The starting design was a 93-residue minibinder that lay with its third and fourth helices against the target, a metalloregulator ArsR/SmtB family transcription factor from an unclassified Spirosoma.

Target sequence: MPNLSIDRAADVLKAVAHPSRIRIVLALTQQASINVSSLQQQLQLEQSLLSQHLTKLKDKKILISQRQGSEIYYSLADPTVVDVLQLMLILTESKRKHRV

Starting design: HDDFERLQARYLRELRRFAREVLDILDSDEFGRHFRDDDQEEEVRDFFRRFFRRYERALKSATSPAEADRIFRRLLNSSFILLGAAIILLNSN

The binder's third helix ran along the target's helical stretch from Asp83 to Leu91, while its fourth also reached the helix bearing the target's Ala9 and Leu13. All structures and binding outcomes here came from computation, and none from measurement. Each mutant was built on, and compared with, the best design so far, which I call the incumbent.

The first mutant put leucine in place of Phe47 and tyrosine in place of Arg54, both in helix 3, and proline in place of Ala86 in helix 4. It was computed to be strongly unfavorable, and no reliable pose emerged. Phe47 had rested against the target's Asp83, Gln86, Leu87 and Ile90, and Arg54 had formed a salt bridge with Asp83. The lost ring, the lost charge or a helix-breaking proline could each have been responsible.

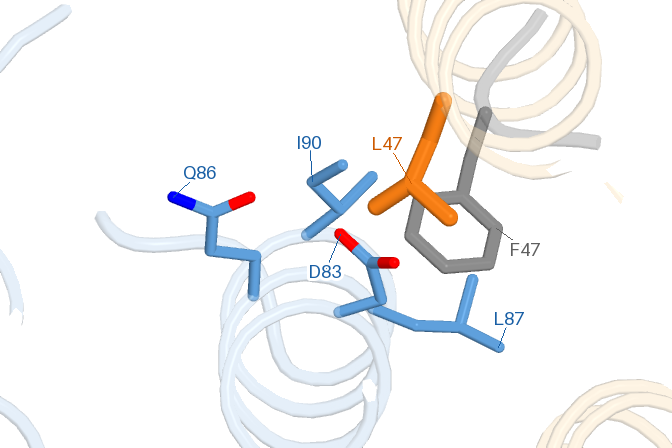
Leucine in place of Phe47 by the target's Asp83, Gln86, Leu87 and Ile90, with the old side chain gray, the new one orange and target residues blue. The close-ups each come from a single predicted structure, whose polar contacts are dashed; a bond that most other predictions lack is treated as absent in the text.

Three swaps in helix 4, leucine for Ile81, proline for Leu82 and leucine for Ala86, were together computed to be very unfavorable. Ile81 had touched the target's Arg8, Ala9 and Thr80, and Leu82 its Asp83 and Val84. The mutant could not be placed with confidence, perhaps because proline, lacking a backbone amide hydrogen, disrupted the helix.

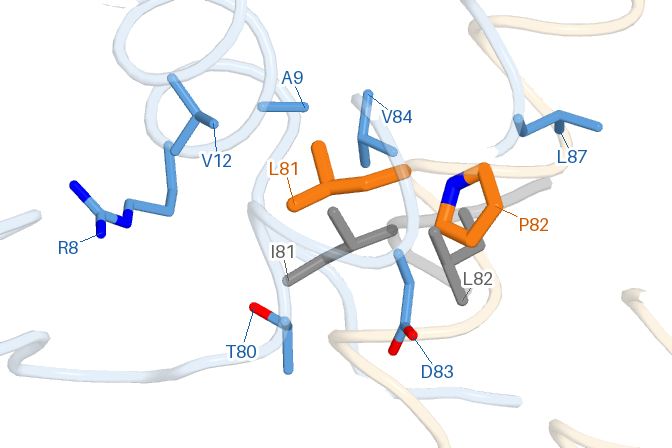
Leucine for Ile81 and proline for Leu82, with the target's Arg8, Ala9, Thr80, Asp83 and Val84.

Next came aspartate in place of Glu14 in helix 1, lysine in place of Arg36 in a loop, and glycine in place of Phe80 in helix 4. This set was computed to be favorable and became the incumbent. Phe80 had only grazed the target's Pro2 through Ser5, whereas Gly80 made a backbone-to-backbone hydrogen bond with Ser5. Removing the ring plausibly let that loop approach, and the binder's Phe18 and Glu21 now reached the target's Pro2. Lys36 kept arginine's hydrogen bond to the target's Ser94 backbone and added one to His98, while position 14 made no lasting contact either way.

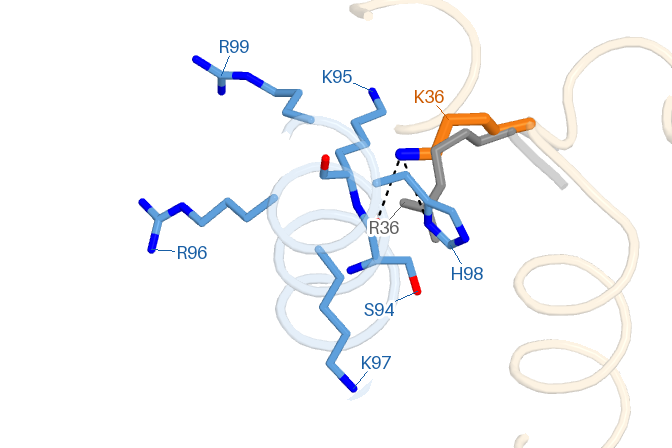
Lysine in place of Arg36, beside the target's Ser94 through Arg99.

Alanine in place of Phe47, with leucine in place of Ala86, was computed to be unfavorable. Ala47 just brushed the target's Leu87 and Ile90, and position 86 stayed marginal. The missing aromatic surface seemed the likelier cause, and a new salt bridge from the binder's Glu43 to the target's Arg96 did not make up the difference.

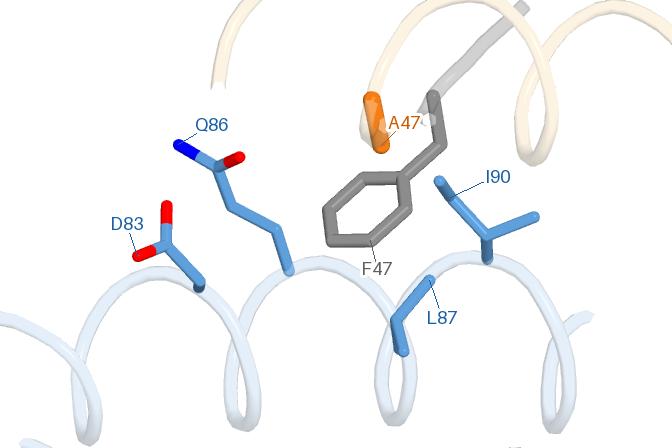
Alanine in place of Phe47, facing the target's Asp83, Gln86, Leu87 and Ile90.

With histidine for Glu43, glutamate for Phe51 and alanine for Leu82, the mutant was computed to be severely unfavorable and had no trustworthy pose. In helix 3, Glu43 had contacted the target's Ile90 and Ser94, and Phe51 its Asp83. Glutamate might have repelled that aspartate, while alanine at 82 would have left Val84 less covered.

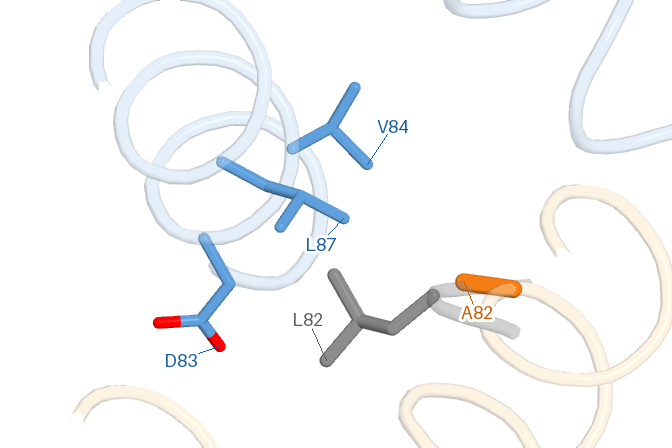
Alanine for Leu82, laid onto the earlier pose, near the target's Asp83, Val84 and Leu87.

Lysine in place of Ser78 and tryptophan in place of Gly80, both in helix 4, were computed to be highly unfavorable. Ser78 had hydrogen-bonded to the target's Thr80, and Gly80 to its Ser5. No dependable complex was predicted, suggesting too little room for one or both larger side chains.

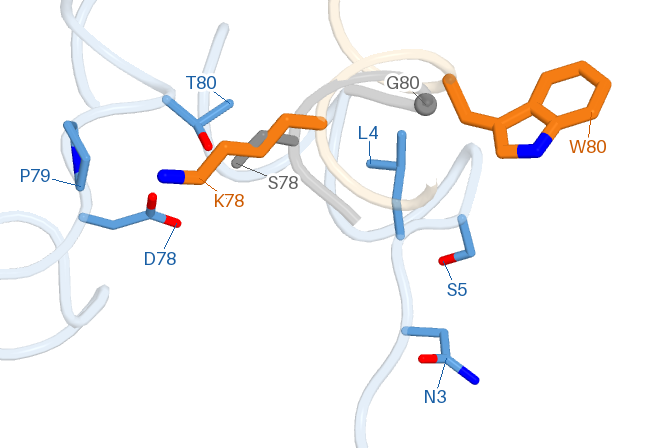
Lysine for Ser78 and tryptophan for Gly80, with the target's Asn3 through Ser5 and Asp78 through Thr80.

Another mutant carried glycine for Arg54, alanine for Arg74 and isoleucine for Gly80. The computed effect was strongly unfavorable, leaving the pose uncertain. The swaps removed the charge paired with the target's Asp83, trimmed a helix 4 side chain that had leaned on its Pro79, and possibly crowded its Ser5.

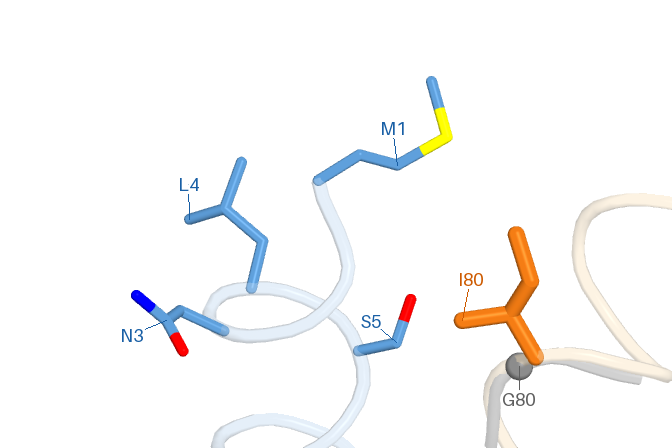
Isoleucine in place of Gly80, by the target's Met1, Asn3, Leu4 and Ser5.

Isoleucine in place of Phe18 in helix 1, with valine in place of Ile88 in helix 4, was computed to be about neutral, so the incumbent stayed. Ile18 still touched the target's Pro2. Val88 kept the target's Leu13 and traded Ala9 and Ala10 for Ile6. Both sites apparently tolerated a somewhat smaller hydrophobic residue.

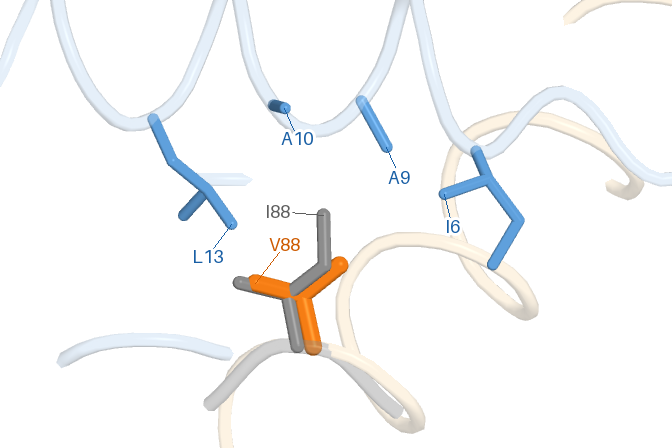
Valine in place of Ile88, among the target's Ile6, Ala9, Ala10 and Leu13.

Threonine for Gly80 and tyrosine for Leu90, in helix 4, were computed to be very unfavorable. Tyr90 met the target's Leu91 as leucine had. Thr80, however, sat against the target's Asn3 and Leu4 without the Ser5 hydrogen bond, and the binder's Glu21 and Val22 lost hold of Pro2. Even a modest side chain at 80 seemed to displace this loop, though tyrosine may have contributed.

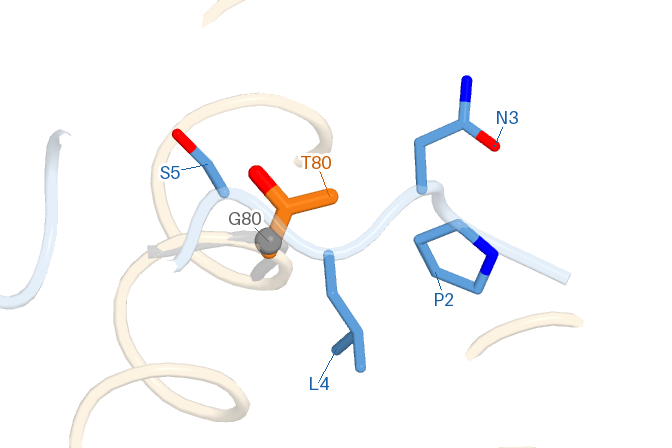
Threonine in place of Gly80, next to the target's Pro2 through Ser5.

Alanine in place of Arg17 in helix 1, with arginine back in place of Lys36, was computed to make little difference and was not kept. Position 17 had no persistent target contact, and Arg36 only skimmed the target's Ser94 and Lys95. Since lysine's hydrogen bonds appeared dispensable, the earlier gain more probably came from Gly80.

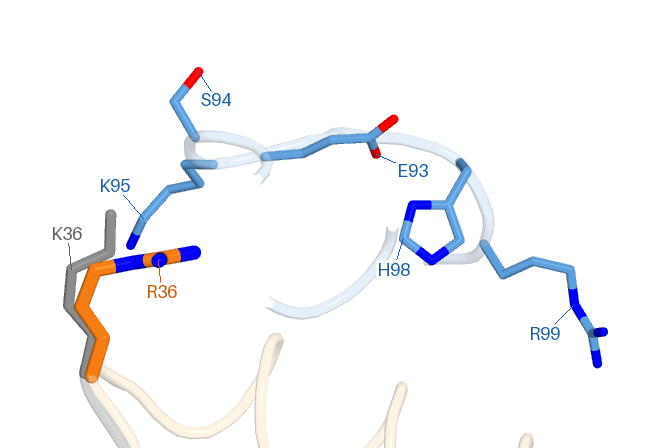
Arginine in place of Lys36, near the target's Glu93, Ser94, Lys95, His98 and Arg99.

For leucine in place of Ile81 and alanine in place of Leu89, both in helix 4, the computed result was heavily unfavorable. Leu81 kept isoleucine's partners and added the target's Val12 and Val84. Ala89 retained the target's Met88 and Leu91 but lost Leu13 and Leu87. Leu89 had spanned two target helices, so shortening it may have opened a hydrophobic gap, although the leucine swap could not be cleared.

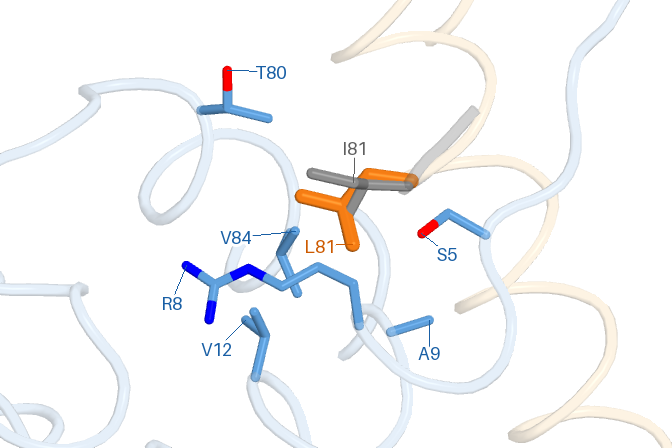
Leucine in place of Ile81, with the target's Arg8, Ala9, Val12, Thr80 and Val84.

Phenylalanine in place of Ile25 in helix 1 came with glycine in place of Ser78. Computed to be favorable, this mutant took over as incumbent. Phe25 covered the target's Met1 as well as Pro2, while the binder's Glu21 let go of both. Gly78 gave up the hydrogen bond to the target's Thr80 and scarcely touched it. Broader nonpolar cover from the ring, or relief of crowding at 78, could have explained the gain.

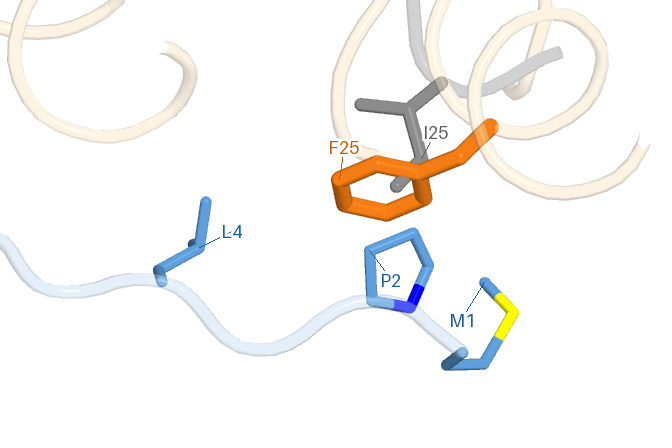
Phenylalanine in place of Ile25, by the target's Met1, Pro2 and Leu4.

Glutamine for Arg54, with leucine for both Ala85 and Ile88, was computed to be strongly unfavorable and yielded no credible pose. In helix 4, Ala85 had sat against the target's Leu13, and Ile88 against Ile6, Ala9, Ala10 and Leu13. The leucines may have fitted this snug patch poorly, and glutamine could not supply the salt bridge.

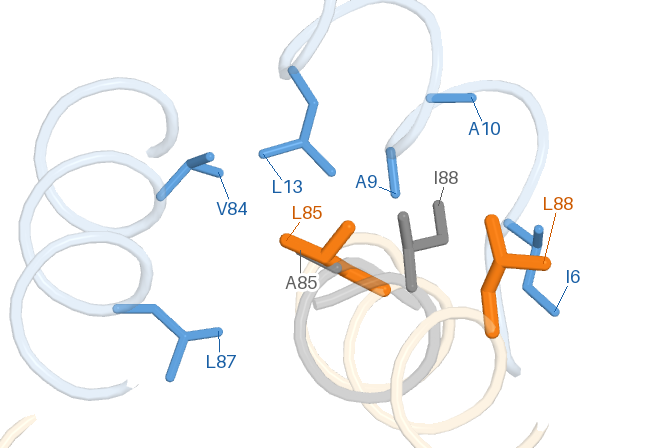
Leucine for Ala85 and Ile88, laid onto the earlier pose, with the target's Ile6, Ala9, Ala10 and Leu13.

Arginine for Gln40 in helix 3, glutamine for Arg54 and leucine for Arg74 were jointly computed to be unfavorable. Arg40 kept the contact with the target's Leu91 and added a hydrogen bond to its backbone, but brought positive charge close to its Lys95. Gln54 hardly reached the target's Asp83, and Leu74 still touched Asp78 and Pro79 but lost arginine's salt bridge to Asp78. All three swaps plausibly worsened the charge match.

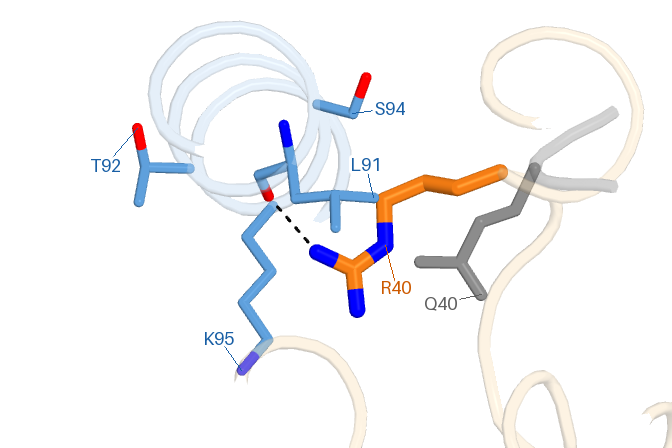
Arginine in place of Gln40, beside the target's Leu91, Thr92, Ser94 and Lys95.

Glutamate in place of both Tyr55, in helix 3, and Leu82 was computed to be severely unfavorable. The pose shifted, and position 55 lost its light touch on the target's Pro79 and Thr80. Glu82 left the target's Asp83 and Val84 for glancing contact with Ser5 and Ala9, and the binder's Arg74 lost its salt bridge. Added negative charge probably suited this acidic and hydrophobic surface badly.

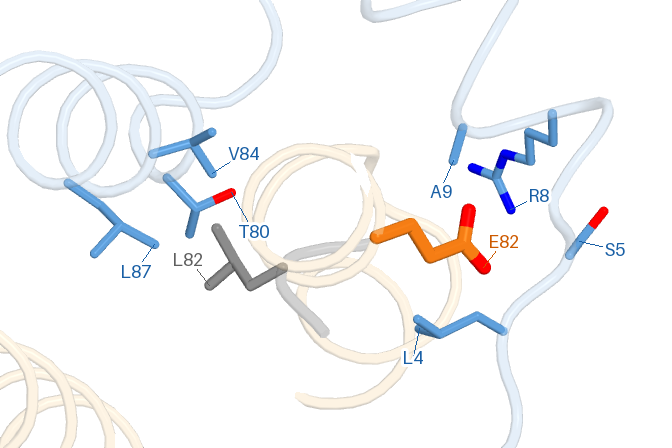
Glutamate in place of Leu82, with the target's Ser5, Ala9, Thr80, Val84 and Leu87.

Isoleucine in place of Leu83 and leucine in place of Ala85, in helix 4, were computed to be highly unfavorable. Ile83 exchanged the target's Pro2 and Leu4 for Met1, and Leu85 moved from its Leu13 to Leu87 and Met88. The binder shifted, pulling its Val22 and Phe25 off Pro2. As before, leucine may have been too large for position 85, though it was never tried alone.

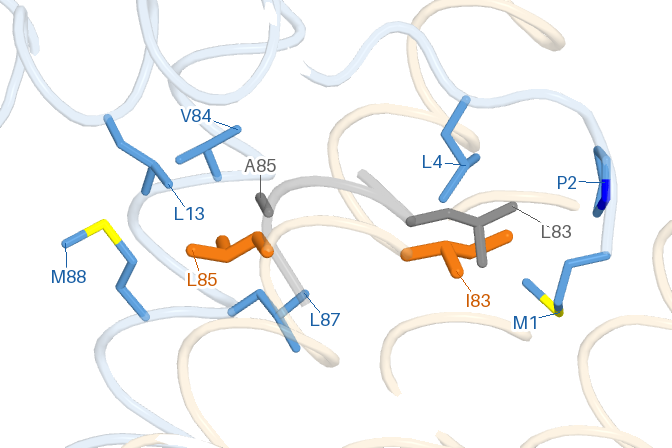
Isoleucine for Leu83 and leucine for Ala85, with the target's Met1, Pro2, Leu4, Leu13, Leu87 and Met88.

The best design overall was therefore the incumbent carrying Asp14, Phe25, Lys36, Gly78 and Gly80. It was computed to be far more favorable than the start, with a confidently predicted interface.

Final design: HDDFERLQARYLRDLRRFAREVLDFLDSDEFGRHFKDDDQEEEVRDFFRRFFRRYERALKSATSPAEADRIFRRLLNGSGILLGAAIILLNSN

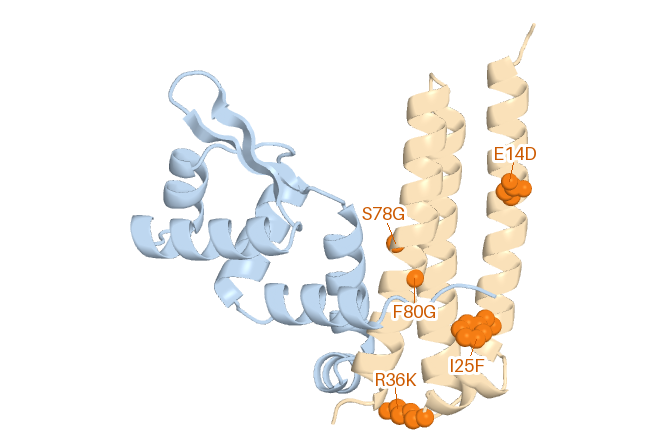
The whole final complex, target pale blue and binder pale orange, with side chains that differ from the start as orange spheres.

What did this target want? Although swaps always came in groups, the predictions favored a hydrophobic face on the binder's helix 4, with Ile81, Leu82, Ile88 and a full-sized Leu89 around a small Ala85, and with Phe47 and Phe51 alongside on helix 3. They favored positive charge at binder positions 54 and 74, opposite the target's Asp83 and Asp78. For the target's N-terminal loop, they favored glycine at binder position 80, leaving room for the backbone bond to Ser5, with nonpolar cover from the binder's Phe18, Val22, Phe25 and Leu83. They weighed against prolines in helix 4, added bulk at 78, 80 or 85, alanine at 47 or 89, and acidic side chains at 51, 55 or 82.